Side-chain swaps in a minibinder for cytochrome c oxidase assembly factor 6

A tryptophan sits among charged side chains on a helix of the cytochrome c oxidase assembly factor 6 homolog from Digenea, marking the site where a 64-residue minibinder is modelled. All structures here are predictions, and every effect on binding is computed from their interfaces rather than measured.

Target sequence: MPDILRKADREQCWSSRDSYWDCVRGLMKDSDSNMPEKALIQKNCNNYRKQYEADCPDTWIRLFDQKQSFELFKSKKFEEDLKLSVRKGEK

Starting binder: NNKNLSPAERRIIASIKRTMEKTNNTIDDLIDLYDESGSQKYKKAIHAAEYFYPELEFVVRILQ

Structure prediction before any mutation:
Amino acid sequence: MPDILRKADREQCWSSRDSYWDCVRGLMKDSDSNMPEKALIQKNCNNYRKQYEADCPDTWIRLFDQKQSFELFKSKKFEEDLKLSVRKGEK
Amino acid sequence: NNKNLSPAERRIIASIKRTMEKTNNTIDDLIDLYDESGSQKYKKAIHAAEYFYPELEFVVRILQ
Repeated sequence: MPDILRKADREQCWSSRDSYWDCVRGLMKDSDSNMPEKALIQKNCNNYRKQYEADCPDTWIRLFDQKQSFELFKSKKFEEDLKLSVRKGEK
Repeated sequence: NNKNLSPAERRIIASIKRTMEKTNNTIDDLIDLYDESGSQKYKKAIHAAEYFYPELEFVVRILQ
């Protein structure tokens, strides 16, 4: 994979990244409050993952995975904290 | 959030998207400079800009 990408290839990489993470986020939306398991992601999002890895440099994939995983964790924690606060009447 | 955007929110998003387009084009200009000179400062600048662009994308996503 080239280390430096021109604009068209960067945009293709970003598009494939988004397709994969939209798939992963879709699994979270269908889940009752659990992070998607690795096996579930592999079963349902593997073709998107393959395209993402084909279109993006490895170093970008590591960065994007780290950022997206962290954002999913923080979003889920915030939602859980909000639900707990409303249920108990906490301010 | 699924609300309609205010005029101020639309102006902010438009400003951020303009910066994103300028950044995207600046990366290719830096690549031209790197191709001409081989200087590692341009390669480092390219990588920094490549990491900057996704942060702007995230701001837009939050606001929409």

The binder's first helix lies along target Ile4, Arg6, Lys7 and Arg10, and its second meets target Trp60, Leu63 and Phe64. Both touch that tryptophan, target Trp14. Each trial makes swaps in the baseline, the best binder so far.

Trial 1. What follows from Ile27→Ala, Asp28→Glu and Asp35→Ser in the first helix?

Result: Predicted affinity decreases. In the baseline, Ile27 rests against target Arg10, Asp28 forms salt bridges with target Arg6 and Arg10, and Asp35 pairs with that same Arg6. The variant cannot be placed reliably, and no single swap can be blamed.

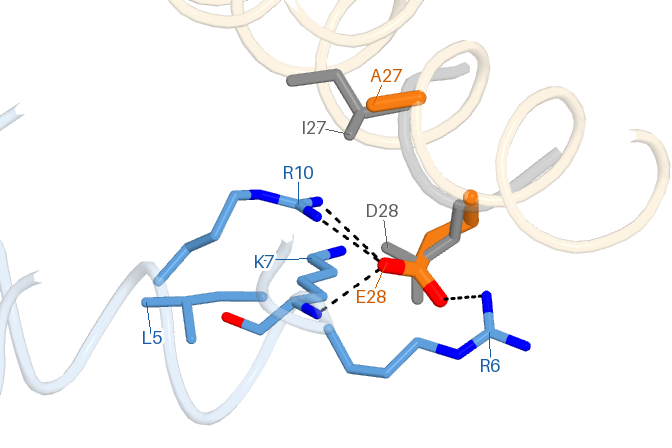
Asp28→Glu and Ile27→Ala near target Arg6, Lys7 and Arg10, with old side chains gray, new ones orange and target residues blue. In every panel, a dashed line is a polar contact in that particular model; the description keeps to bonds found in a majority of the models.

Trial 2. How does Asp32→Tyr fare in the same helix?

Result: It is predicted to be deleterious. Binder Asp32 makes a salt bridge with target Arg6. The variant's position is uncertain, but losing that charge pairing is a plausible cause.

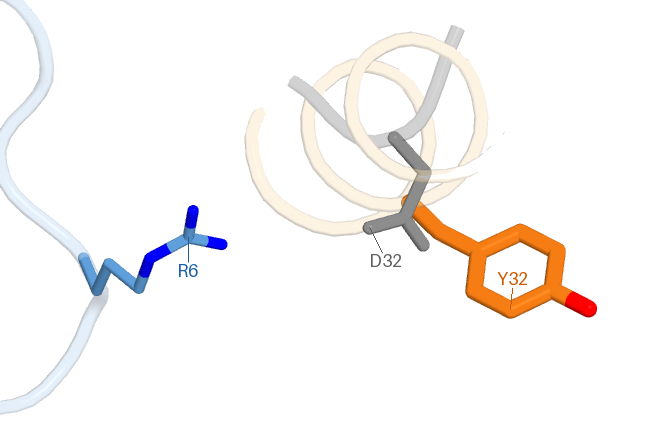
Asp32→Tyr beside target Arg6.

Trial 3. What about Ile31→Leu in the first helix, with Glu50→Gly and Phe58→Ile in the second?

Result: The variant is inferior by the score. Binder Ile31 nestles against target Ile4 and Arg6, Glu50 against target Trp60, and Phe58 against target Glu71. No dependable complex emerges, perhaps because reshaping or shrinking these side chains loosens the fit.

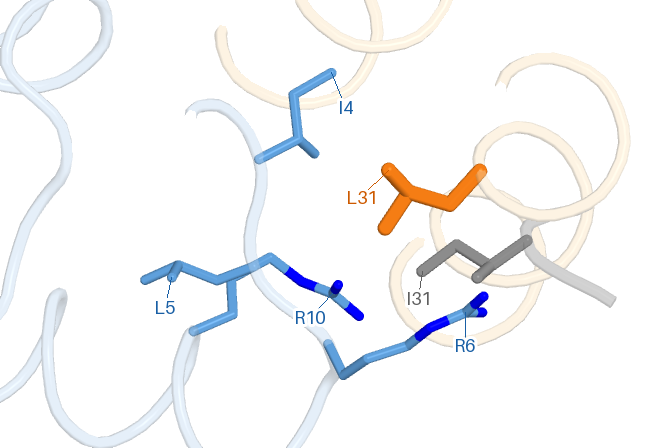
Ile31→Leu near target Ile4, Leu5, Arg6 and Arg10.

Trial 4. What does Asp28→Trp do alone?

Result: It brings a large predicted loss. Besides its salt bridges, binder Asp28 hydrogen-bonds to the backbone of target Lys7. A bulky, uncharged ring probably cannot take over these roles, and the binder finds no convincing placement.

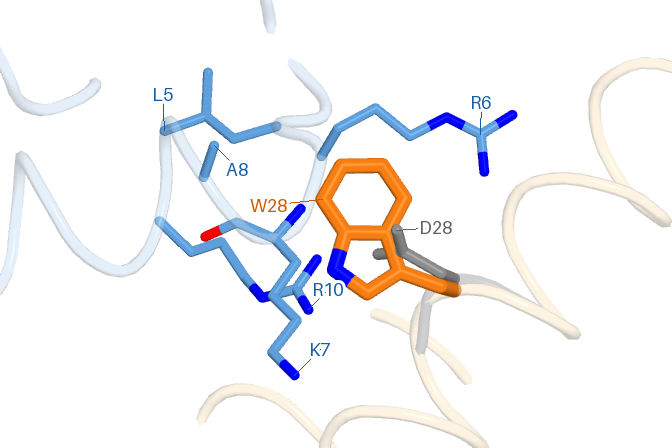
Asp28→Trp, overlaid on the baseline pose, with target Arg6, Lys7 and Arg10.

Trial 5. Does Arg61→Lys in the second helix matter?

Result: It is predicted to be neutral, and the baseline stays. Binder Arg61 only grazes target Gln68, while the lysine lies near the like charge of target Arg25. Neither seems to contribute much.

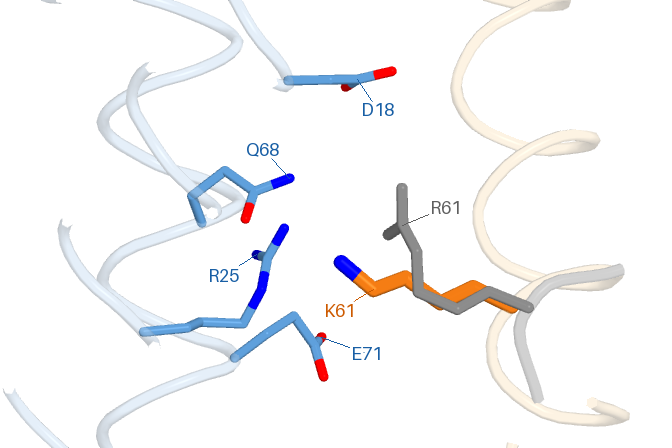
Arg61→Lys with target Arg25, Gln68 and Glu71.

Trial 6. What comes of Glu50→Asp in the second helix?

Result: The modelled interface improves, and Asp50 joins the baseline. Both acids lie against target Trp60, the new one being a carbon shorter. Elsewhere, binder Glu21 loses its salt bridge to target Lys7. These contacts do not explain the gain.

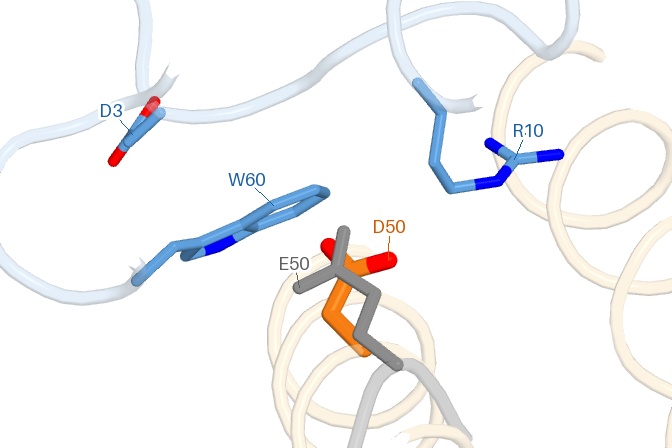
Glu50→Asp with target Asp3, Arg10 and Trp60.

Trial 7. How do Asn24→Lys, Tyr51→Glu and Arg61→Ser fare together?

Result: Predicted affinity decreases sharply. In the first helix, Asn24 hydrogen-bonds to target Arg10 and Glu11 and touches target Lys7 and Trp14. Binder Tyr51 covers target Leu63, and Arg61 now pairs with target Glu71. The variant has no reliable pose. A lysine among basic residues or an acid beside a leucine could each be costly.

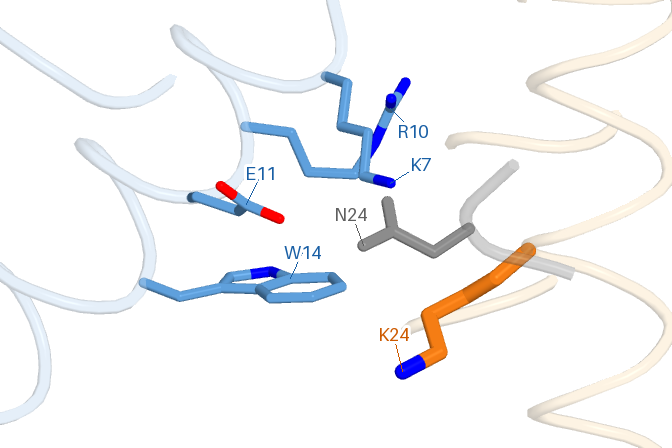
Asn24→Lys among target Lys7, Arg10, Glu11 and Trp14.

Trial 8. What happens with Asn24→Asp, Asp50→Glu and Pro54→Asn?

Result: The modelled interface deteriorates. Binder Asp24 gains salt bridges to target Lys7 and Arg10, but its charge sits near target Glu11, formerly a hydrogen-bond partner. Binder Glu50 still touches target Trp60, though it undoes the previous gain. Binder Asn54 keeps the proline's contact with target Phe64 and adds a hydrogen bond to target Trp14. Meanwhile, binder Asn25 loses its hydrogen bond to target Lys7, and binder Asp28 loses packing. The costs apparently outweigh the new bonds.

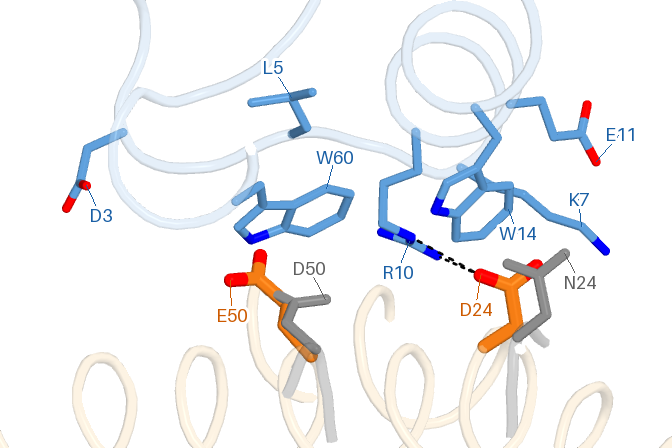
Asn24→Asp and Asp50→Glu with target Lys7, Arg10, Glu11 and Trp60.

Trial 9. What is the effect of Asn24→Val, Asp28→Glu and Pro54→Tyr?

Result: The variant is far inferior by the score, and its docking is unresolved. Valine lacks the amide that binder Asn24 offers target Arg10 and Glu11, and glutamate may overreach the spot Asp28 occupies. The effect of tyrosine, replacing the proline against target Phe64, cannot be separated from these.

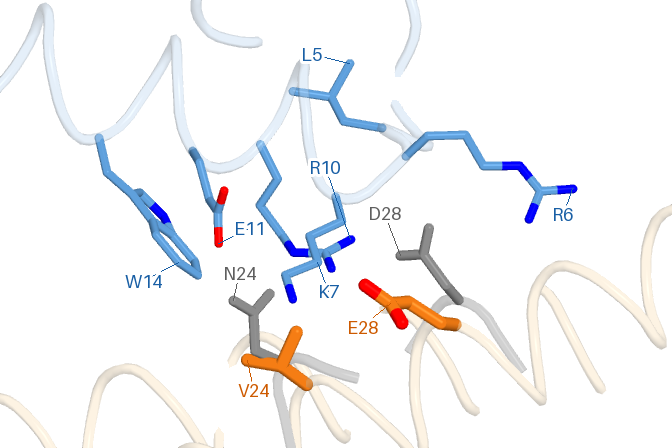
Asp28→Glu and Asn24→Val, overlaid on the baseline pose, with target Lys7, Arg10 and Glu11.

Trial 10. How does Arg61→Lys behave with Asp50 in place?

Result: Predicted affinity is about unchanged, and the swap is not kept. The lysine gives up the salt bridge to target Glu71 and remains near target Arg25, suggesting that this bridge is worth little.

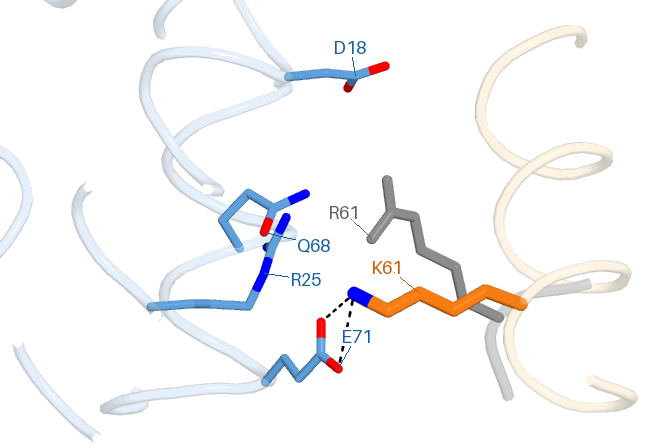
Arg61→Lys near target Asp18, Arg25, Gln68 and Glu71.

Trial 11. What do Asn25→Tyr, Asp28→Tyr and Asp32→Gln do in the first helix?

Result: They are predicted to be strongly deleterious. The original residues bond to target Lys7, Arg10 and Arg6, respectively. No trustworthy arrangement replaces theirs, plausibly because bulkier, neutral groups suit this basic stretch poorly.

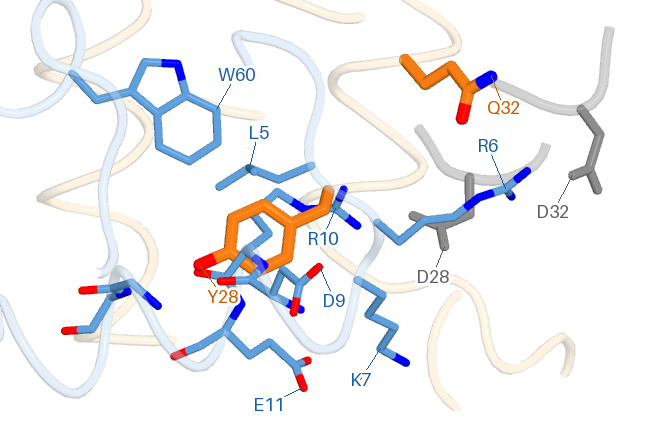
Asp28→Tyr and Asp32→Gln, overlaid on the baseline pose, with target Arg6, Lys7 and Arg10.

Trial 12. What about Ile27→Phe, Asp28→Thr and Phe58→Gly?

Result: A large predicted loss follows, with the binder's placement in doubt. Beside target Arg10, the swaps enlarge a packing residue and remove an acid, while glycine strips a ring from the second helix. Any of these might contribute.

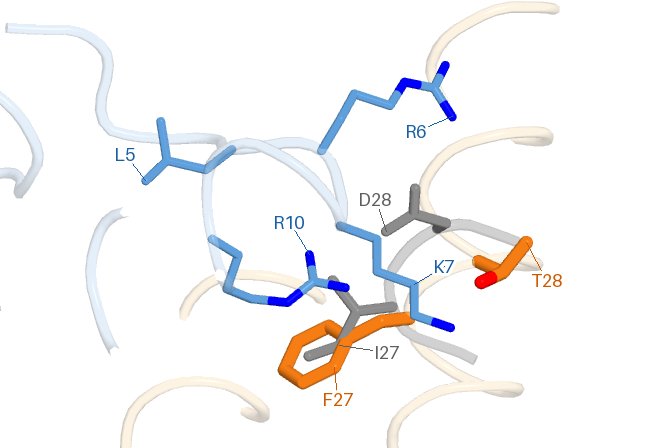
Asp28→Thr and Ile27→Phe, overlaid on the baseline pose, with target Arg6, Lys7 and Arg10.

Trial 13. What does the charge reversal Glu21→Arg do?

Result: It is about level by the score, so the baseline stands. Neither side chain at this first-helix position holds a lasting contact with the target, which probably explains the tolerance.

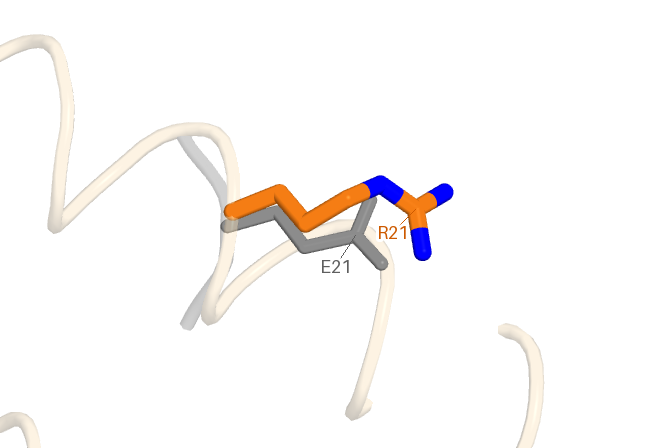
Glu21→Arg, with no target residue close enough to draw.

Trial 14. How does Asn25→Tyr fare alone?

Result: The modelled interface deteriorates greatly. Binder Asn25 hydrogen-bonds to target Lys7, whereas the variant yields no credible complex. The ring may break that bond or crowd the site, and could account for much of the loss in trial 11.

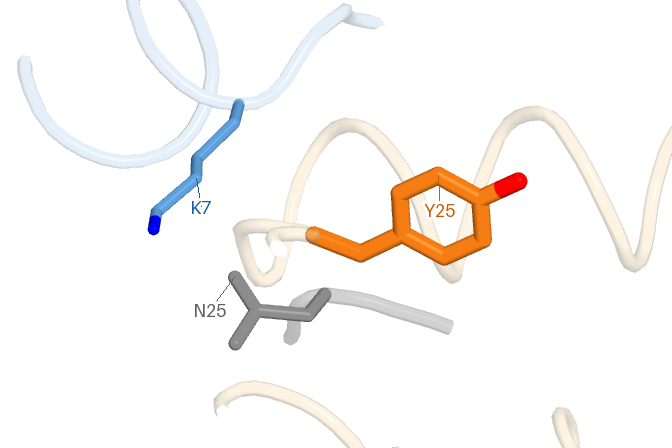
Asn25→Tyr, overlaid on the baseline pose, beside target Lys7.

Trial 15. What follows from Glu21→Arg, Pro54→Phe and Arg61→Lys?

Result: Predicted affinity increases greatly, and all three swaps enter the baseline. Where the proline touches only target Phe64, binder Phe54 reaches target Trp14, Trp60, Leu63 and Phe64. Binder Tyr51 also gains contact with target Trp60, while binder Asp28 loses a backbone hydrogen bond to target Arg6. Binder Arg21 has no steady partner, and Lys61 merely brushes target Gln68 and Glu71. Since those two swaps are each neutral alone, the likeliest cause is the phenyl ring filling a hydrophobic patch, though it is never tried by itself.

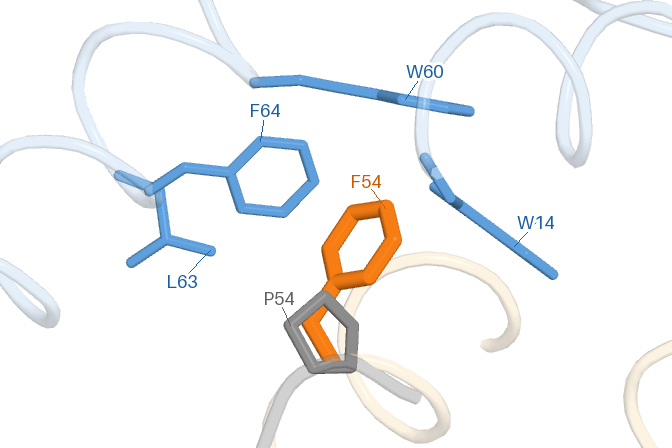
Pro54→Phe with target Trp14, Trp60, Leu63 and Phe64.

Trial 16. What comes of Asp28→His?

Result: It is predicted to be highly deleterious and is not kept. Histidine still touches target Lys7 but loses the hydrogen bond to its backbone, the packing against target Arg6 and the salt bridge to target Arg10. Binder Asn24 also loses its hydrogen bonds to that Arg10. A new bridge from binder Asp50 to the same arginine apparently cannot compensate.

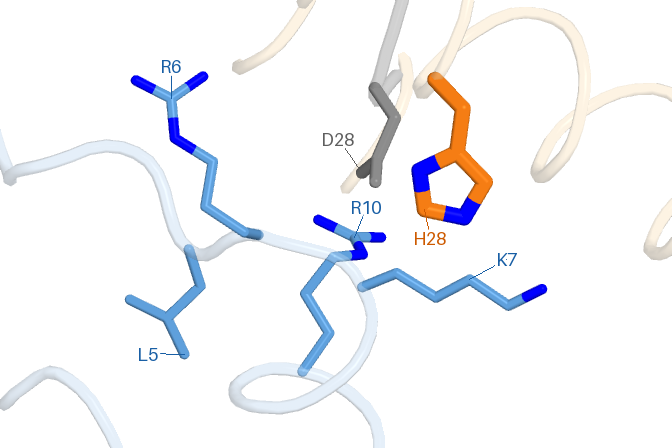
Asp28→His with target Leu5, Arg6, Lys7 and Arg10.

The best design comes from trial 15 and carries Glu21→Arg, Glu50→Asp, Pro54→Phe and Arg61→Lys. It is far superior to the start by the score, and its interface is predicted with confidence.

Final binder: NNKNLSPAERRIIASIKRTMRKTNNTIDDLIDLYDESGSQKYKKAIHAADYFYFELEFVVKILQ

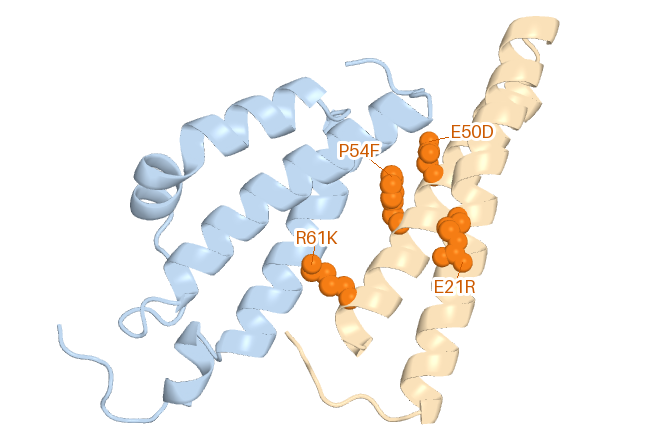
The final complex, with the target pale blue, the binder pale orange and side chains that differ from the start as orange spheres.

Against target Arg6, Lys7 and Arg10, the predictions favor short polar and acidic side chains: binder Asn25, Asp28 and Asp32, and probably Asn24, which is changed only in combinations. Against target Trp14, Trp60, Leu63 and Phe64, they favor a hydrophobic ring, binder Phe54, with Tyr51 alongside and aspartate rather than glutamate at position 50. Binder positions 21 and 61 tolerate the swaps tried. The models argue against rings at positions 25, 28 and 32, and above all against replacing Asp28, since every variant without it shows a predicted loss.